# Designing an antibody Fv against a Campylobacterales transposase

The target was a transposase from Campylobacterales, possibly a single domain of it.

Target sequence: MKDTLLKEAYKLRFEYFNLYETKQNRWHEKYKNHKLYETVKHSFKYDYKQIGQMMPKLIEEYKISQ

Starting Fv, numbered sequentially along each chain: VH: DVKLQESGGGLVQPGGSLKLSCAASGFTLSDFLMSWVRQTPEKRLEWVAYIRAIDGRTYYPDTVKGRFTISRDNAKNTLYLQMNSLKEDTAMYYCARMNFSDGDDDESNVWGAGTTVTVSS VL: DIQMTQSPSSLSASLGGKVTITCKASQDIYYLVAWYQHKPGKGPRLLIHYADILQPGIPSRFSGSGSGRDYSFSISNLEPEDIATYYCLQFVSPETFGGGTKLEIK

Predicted complex (target, then binder):
């Protein structure tokens, strides 16, 4: 509920799909230096029905790799 | 200032056609995903079309797919909604820039005041 | 499509009071909920997005919260200009609105 990393990951992920209309290069330019950049990029293969199970797993992997 | 102004609403018979316009000022319309949203007489809000900025790809809910066409004229900075085979489509129609990006844009969400379409025999 | 069940459909409250409106989604929407204020003769006005992020220029007496499928929107210290209809919107895909809540000040 108050996991700020998880919320931020969802926000970045869905902003990509809101920006897919134009600006996938802009998404990469905007977020290439963000700490969750690679984690969120890996999530793009999951659709909105799958992401609820997968994003928490990706965030756990990120936390372990720090 | 960023503004959207709809026009072209009116009274139309069932089976008829109508084309709505939305003039944009203060921003380049082709830089943004643009939408049409309608408010029904029951006061429900429903998305009815959107157009992607870069490739112009369009999307519609099943309720209007095949009957409605969203388009834009970038030289006129104007968004359109062509509505054909009208039936239960009476509503106030809004054009909107519905951008939910965090942080960068003071005017991330912009709506017009709407134009009324009434389908009546 | 993701359904948004908004409640209550109408409510009446006193000036200076507090009201809370809820939306329940038919599936997890991952904080991707926005809250709109709508007044006759105008387009909808975005108040909050990403569940709890207040838009620039919106007074702090408006607030949002929630997670998963369950989201809430509150107005404290009610003022006369708050008379409006309020809508939640999920923007996961495709966008769907709650049924709206008409707020009256008694």
């Amino acid at each position: 509920m108050k996991d700020t990393l998880l919320k931020e990951a969802y926000k970045l992920r869905f902003e990509y799909f809101n920006l897919y209309e134009t600006k996938q290069n802009r998404w990469h330019e905007k977020y290439k230096n963000h700490k969750l950049y690679e984690t969120v990029k890996h999530s793009f293969k999951y659709d909105y029905k799958q992401i609820g199970q997968m994003m928490p797993k990706l965030i756990e992997e990120y936390k372990i790799s720090q | 200032d960023v503004k959207l102004q709809e026009s072209g609403g009116g009274l139309v018979q069932p089976g008829g056609s109508l084309k709505l316009s939305c003039a944009a000022s203060g921003f380049t319309l082709s830089d943004f995903l643009m939408s049409w949203v309608r408010q029904t007489p029951e006061k429900r809000l429903e998305w009815v079309a959107y157009i992607r900025a870069i490739d112009g790809r369009t999307y519609y809910p099943d309720t209007v797919k095949g009957r409605f066409t969203i388009s834009r004229d970038n030289a006129k900075n104007t968004l359109y909604l062509q509505m054909n085979s009208l039936k239960e489509d009476t509503a106030m129609y809004y054009c909107a820039r519905m951008n939910f990006s965090d942080g960068d844009d003071d005017e991330s969400n912009v709506w017009g005041a709407g134009t009324t379409v009434t389908v009546s025999s | 499509d993701i359904q948004m069940t908004q409640s209550p459909s109408s409510l009446s409250a006193s000036l200076g009071g507090k009201v809370t409106i809820t939306c329940k989604a038919s599936q997890d929407i991952y904080y991707l909920v926005a809250w709109y204020q709508h007044k006759p003769g105008k387009g909808p006005r975005l108040l909050i997005h990403y569940a709890d992020i207040l838009q620039p220029g919106i007074p702090s007496r408006f607030s949002g919260s929630g997670s998963g499928r369950d989201y809430s929107f509150s107005i404290s210290n009610l003022e006369p200009e708050d008379i409006a209809t309020y809508y939640c919107l999920q923007f996961v895909s495709p966008e769907t609105f709650g049924g709206g809540t008409k707020l009256e000040i008694k």

All structures and binding outcomes here were computational predictions, and none was measured.

## The heavy-chain loops and light positions 30, 31 and 53

Step 1 made heavy F100->V / heavy D104->E / light I53->L in the starting design, the first reference (the best design so far). Heavy F100 had grazed target N18, light I53 had grazed target K7 and K11, and heavy D104 had no stable partner. The combination was predicted to be deleterious. The binder shifted, and heavy D102 lost its hydrogen bond to target K30 and approached target E15, perhaps causing repulsion.

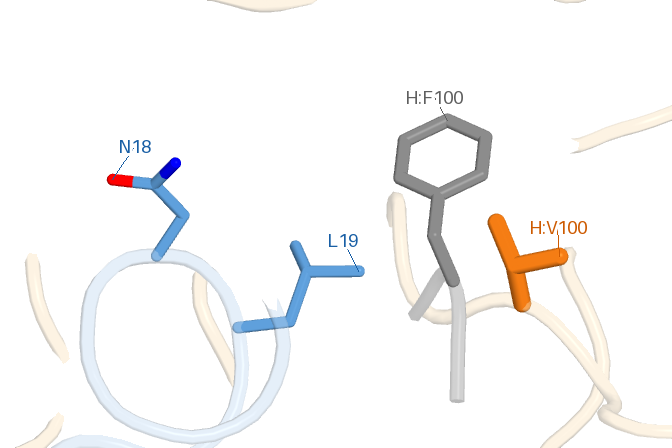
Heavy F100->V near target N18 and L19, with the old side chain gray, the new one orange and target residues blue. Throughout, dashed lines are the polar contacts of just the one model drawn; the text goes by what most predictions agree on, which may be fewer bonds.

Step 2 tried heavy L33->N / heavy D102->S. Heavy L33 had rested against target E21, while heavy D102 had a salt bridge to target K11 and a backbone hydrogen bond to target K30. The pair underperformed in silico. Heavy N33 brushed target N18 and heavy S102 made a backbone bond to target E15. The binder also moved, breaking light Y50's bond to target K7, which may have contributed.

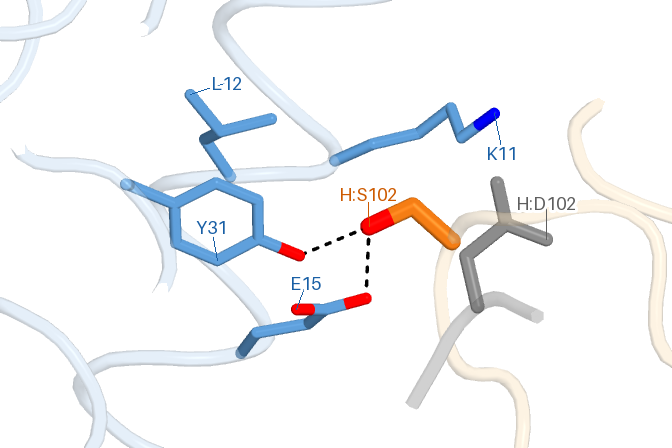
Heavy D102->S with target K11, L12, E15 and Y31.

Step 3 introduced heavy R52->E / heavy D104->E / light Y31->N. Heavy R52 had lain against target E21 and light Y31 against target K7 and Y10; heavy D104 was free. The calculation strongly disfavored this set and could not place the binder reliably. An acid facing target E21 and the lost aromatic ring were both plausible causes.

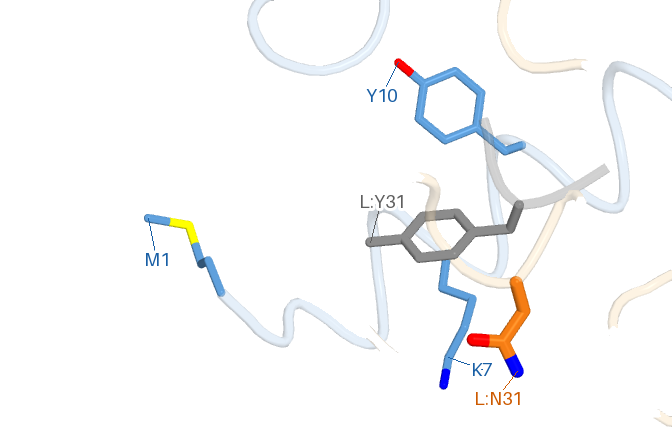
Light Y31->N with target M1, K7 and Y10.

Step 4 combined heavy F32->D / heavy D104->Q / light Y30->M. Only light Y30 had been engaged, contacting target Y10, I51 and G52 and hydrogen-bonding to the backbone of target Y48. The result was predicted to be neutral. Light M30 still reached target Y10 and I51, and heavy N99 gained a bond to target N18, possibly offsetting the lost one. The reference stood.

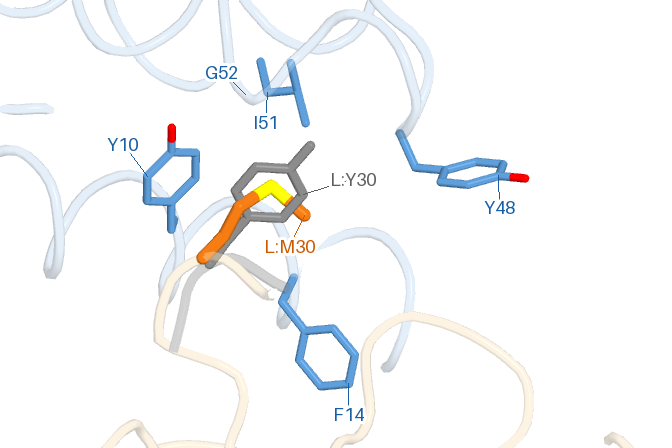
Light Y30->M with target Y10, F14, Y48, I51 and G52.

In step 5 came heavy L33->Y / heavy R52->S / heavy S101->T. The first two had flanked target E21, and heavy S101 had skimmed target E15, L19 and K30. These replacements were expected to hurt. Heavy T101 settled against target E15 and heavy F100 against target F14, but heavy Y33 and S52 held nothing. Loosening the grip on target E21 probably outweighed the gains.

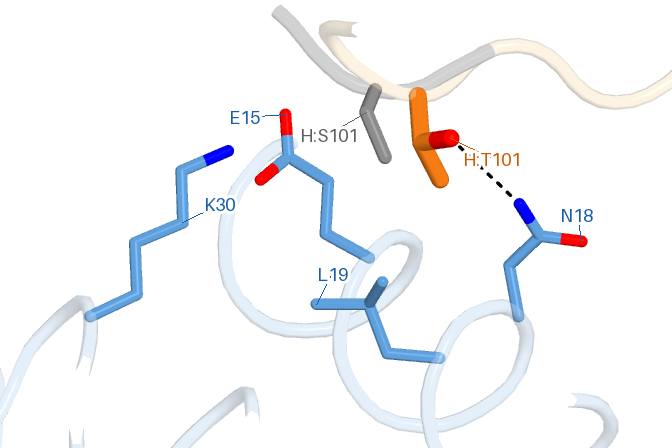
Heavy S101->T with target E15, N18, L19 and K30.

## The light chain along target K7, Y10 and K11

Step 6 made heavy D105->P / heavy E107->D / light I53->E. Neither heavy residue had a lasting contact, and light I53 only grazed target K7 and K11. The set was predicted to be beneficial and became the reference. Light E53 formed salt bridges with both lysines, and light D52 gained one with target K2. Charge pairing was the likeliest explanation, although the heavy replacements, still out of contact, might have shaped their loop.

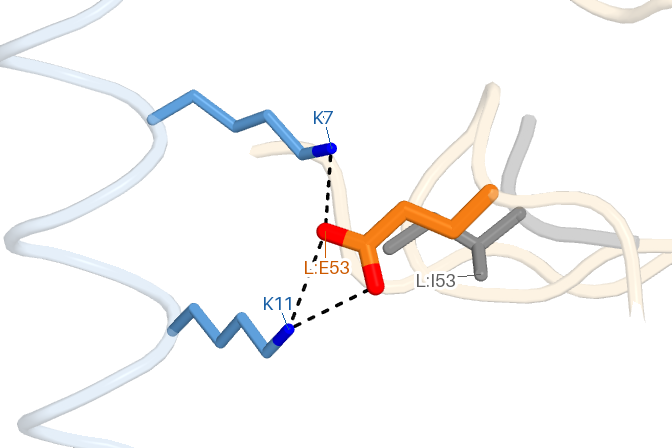
Light I53->E with target K7 and K11.

Step 7 tested light Y31->M / light L32->F / light Y50->F. Light Y31 had covered target K7 and Y10, light L32 target F14, and light Y50 target K11 and F14, with a backbone bond to target K7. A large loss in binding was predicted. Both phenylalanines met target Y10, light M31 made only faint contact, and the binder shifted, costing light Y30 its hold on target Y48 and I51. The new shapes apparently disturbed a close fit.

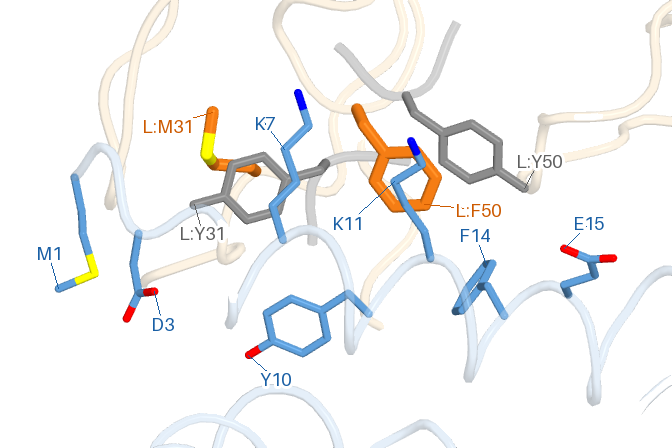
Light Y50->F / light Y31->M with target K7, Y10, K11 and F14.

Step 8 brought heavy L33->I / light Y50->W / light E53->M. Heavy L33 was by now out of contact, light Y50 lay along target K7, K11 and F14, and light E53 paired with those lysines. This was predicted to be very harmful. Heavy I33 reached target E21 and light W50 added target Y10, but light M53 could form no salt bridges. Their loss, along with lost contacts to target Y48, probably dominated.

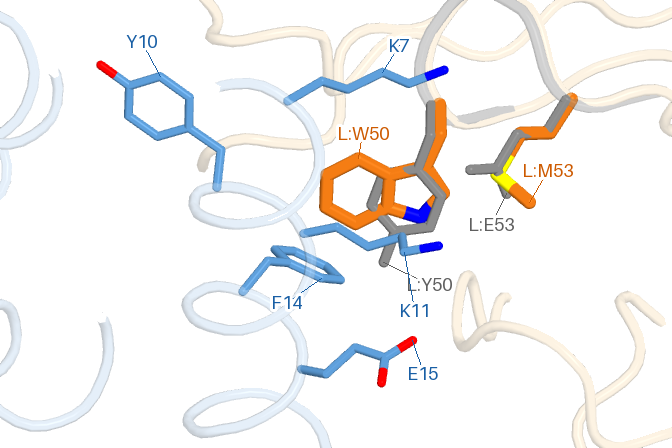
Light Y50->W / light E53->M with target K7, Y10, K11 and F14.

Step 9 applied light Q27->G / light Y30->I / light L32->F. Light Q27 had brushed target Y48, light Y30 had spanned target Y10, Y48, I51 and G52, and light L32 had touched target F14. The variant underperformed badly in silico. Light F32 added target Y10, but light I30 kept only that residue, and light V92 left target Y48. The short, branched isoleucine seemingly lacked the reach of tyrosine or methionine.

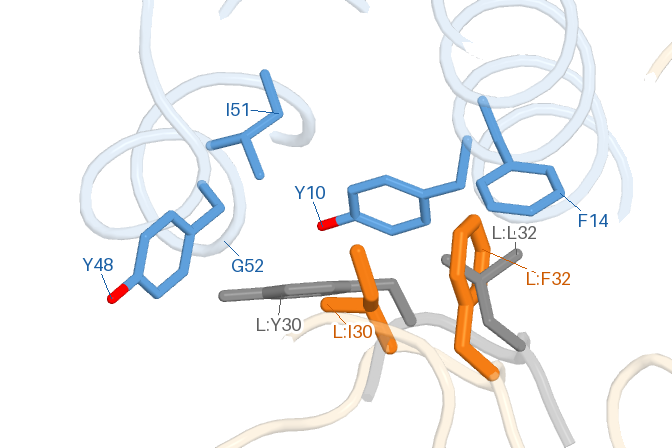
Light Y30->I / light L32->F with target Y10, F14, Y48, I51 and G52.

Step 10 used heavy D31->Y / light Y50->W / light E53->Y. Heavy D31 had no regular partner, whereas light Y50 and E53 both engaged target K7 and K11. The set was heavily disfavored by the calculation, and no dependable complex emerged. Removing the acid and adding bulk beside the lysines may have been responsible.

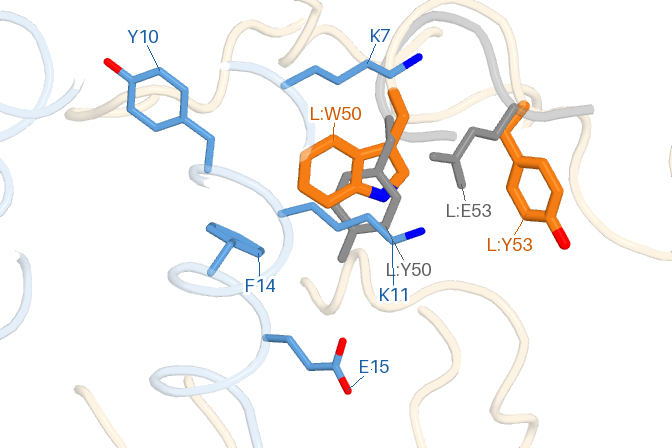
Light Y50->W / light E53->Y with target K7, Y10, K11 and F14.

## The heavy chain around target E21 and the light CDR-L1 loop

Step 11 made heavy F32->Y / heavy L33->N / light I29->V, at positions without persistent target contact. It outperformed the reference in silico and replaced it. Heavy N33 only brushed target N18, but heavy R52 gained a salt bridge to target E21, and light L32 reached target Y48. The benefit therefore looked indirect, perhaps arising from better placement of neighboring residues.

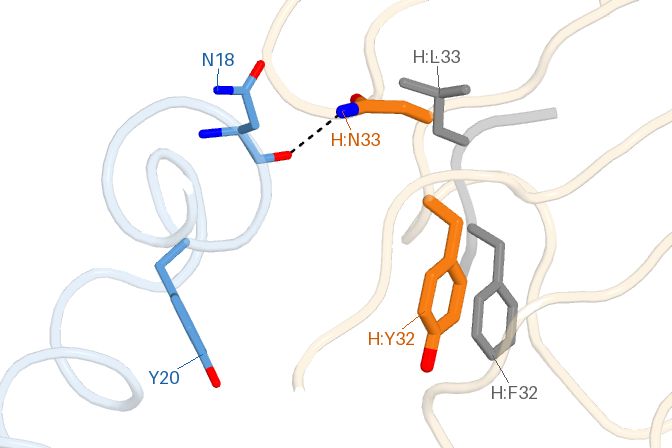
Heavy L33->N / heavy F32->Y near target N18 and Y20.

Step 12 tried heavy I54->H / light Y30->I / light E53->W. Heavy I54 had touched target E21 and T22, light Y30 the patch from target Y10 to I51, and light E53 target K7 and K11. These were expected to hurt severely. Heavy H54 met target Y20, light I30 kept only target Y10, and light W53 only target K11. Heavy R52's salt bridge also vanished, so several anchors probably weakened together.

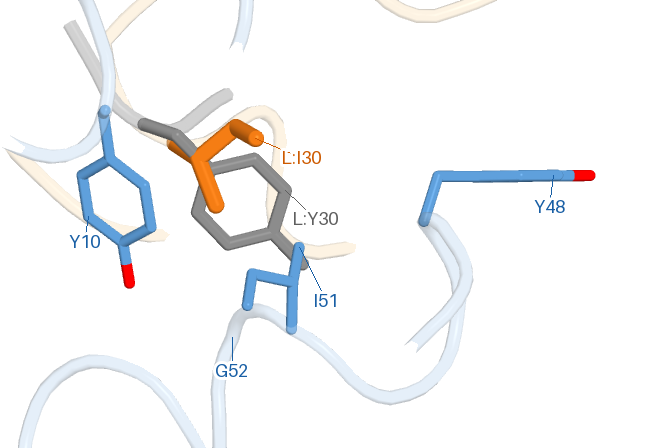
Light Y30->I with target Y10, Y48, I51 and G52.

Step 13 paired heavy D31->E / heavy D102->S. Heavy D31 had grazed target K23, and heavy D102 held target K11 and K30. The pair was predicted to be helpful and became the reference. Heavy E31 lightly touched target T22, K23 and Q24. Heavy S102 hydrogen-bonded to target K11, E15 and K30; being uncharged may have suited these mixed charges. Yet heavy D102->S and heavy L33->N, both now retained, had underperformed together in step 2, suggesting that their surroundings mattered.

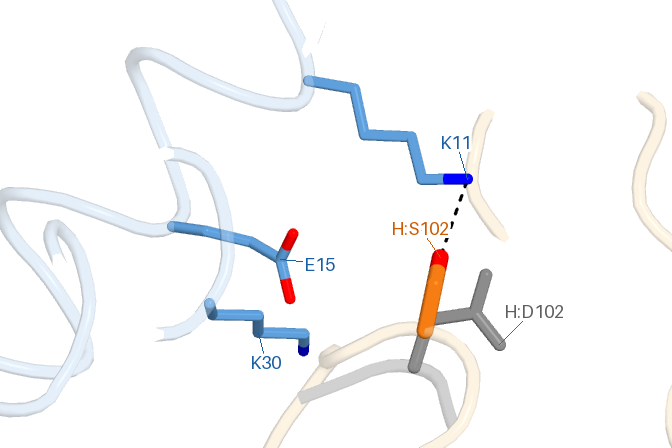
Heavy D102->S with target K11, E15 and K30.

Step 14 introduced heavy Y50->L / light Y30->N. Heavy Y50 had hydrogen-bonded to target E21, and light Y30 still spanned its patch. The calculation disfavored this by a wide margin. Heavy L50 lost contact, light N30 retained only target Y10, and the binder moved, separating heavy Y32 from target Q24. Both chains had probably lost an anchor.

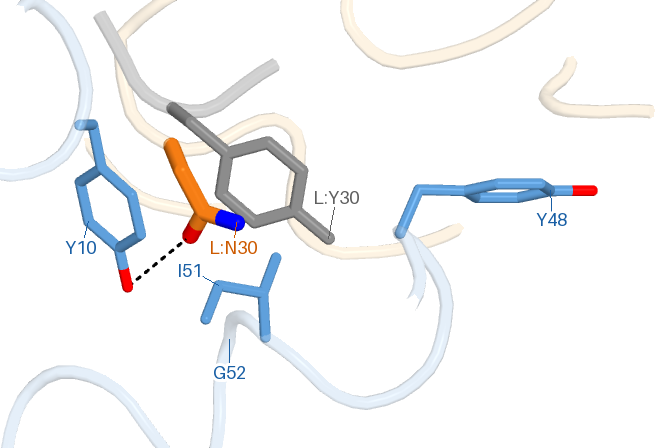
Light Y30->N with target Y10, Y48, I51 and G52.

Step 15 made heavy I54->V / light Y30->E. Heavy I54 had lain against target E21 with a bond between their backbones, while light Y30 covered target Y10, Y48, I51 and G52. The pair was predicted to be highly deleterious. Heavy V54 lacked the backbone bond, light E30 touched only target Y10, and heavy Y32 and Y50 lost their hydrogen bonds. A charged side chain likely suited the largely nonpolar patch poorly.

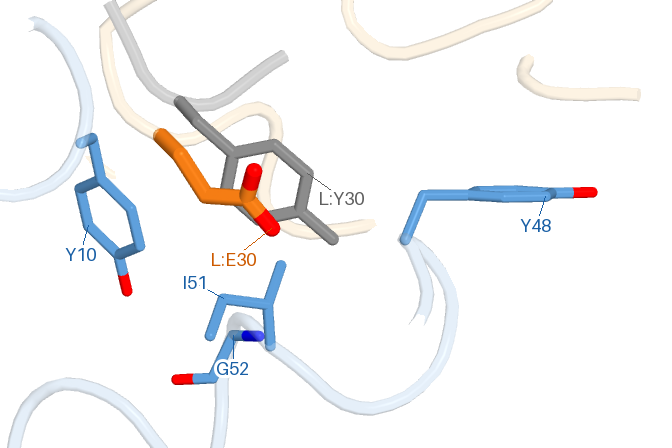
Light Y30->E with target Y10, Y48, I51 and G52.

## What the target wants from a binder

The best design came from step 13 and carried the replacements of steps 6, 11 and 13. It far outperformed the start in silico, with a confidently predicted interface.

Final design: VH: DVKLQESGGGLVQPGGSLKLSCAASGFTLSEYNMSWVRQTPEKRLEWVAYIRAIDGRTYYPDTVKGRFTISRDNAKNTLYLQMNSLKEDTAMYYCARMNFSSGDPDDSNVWGAGTTVTVSS VL: DIQMTQSPSSLSASLGGKVTITCKASQDVYYLVAWYQHKPGKGPRLLIHYADELQPGIPSRFSGSGSGRDYSFSISNLEPEDIATYYCLQFVSPETFGGGTKLEIK

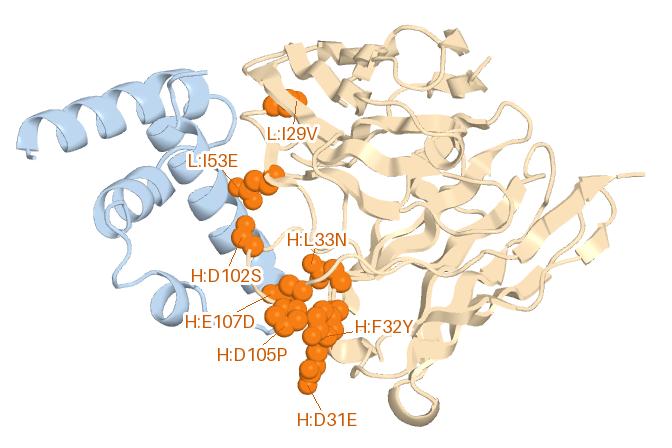
The final complex, with the target pale blue, the binder pale orange and side chains differing from the start as orange spheres.

Because replacements always came in groups, individual preferences remained inferences. On the light chain, the predictions favored acids at 52 and 53 facing target K7 and K11, and tyrosine at 30 to cover target Y10, Y48, I51 and G52; methionine there appeared tolerable. They also favored keeping light Y31, L32 and Y50 against the helix bearing target K7, Y10 and F14.

On the heavy chain, they favored surrounding target E21 with a hydrogen-bond donor at 50, a positive charge at 52 and isoleucine at 54. In the final setting, heavy Y32 bonded to target Q24, small polar S102 fitted among target K11, E15 and K30, and acidic D104 and D107 paired with target R26.

The calculations disfavored designs with short or charged side chains at light 30, uncharged ones at light 53, larger rings at light 32 or 50, or no arginine at heavy 52.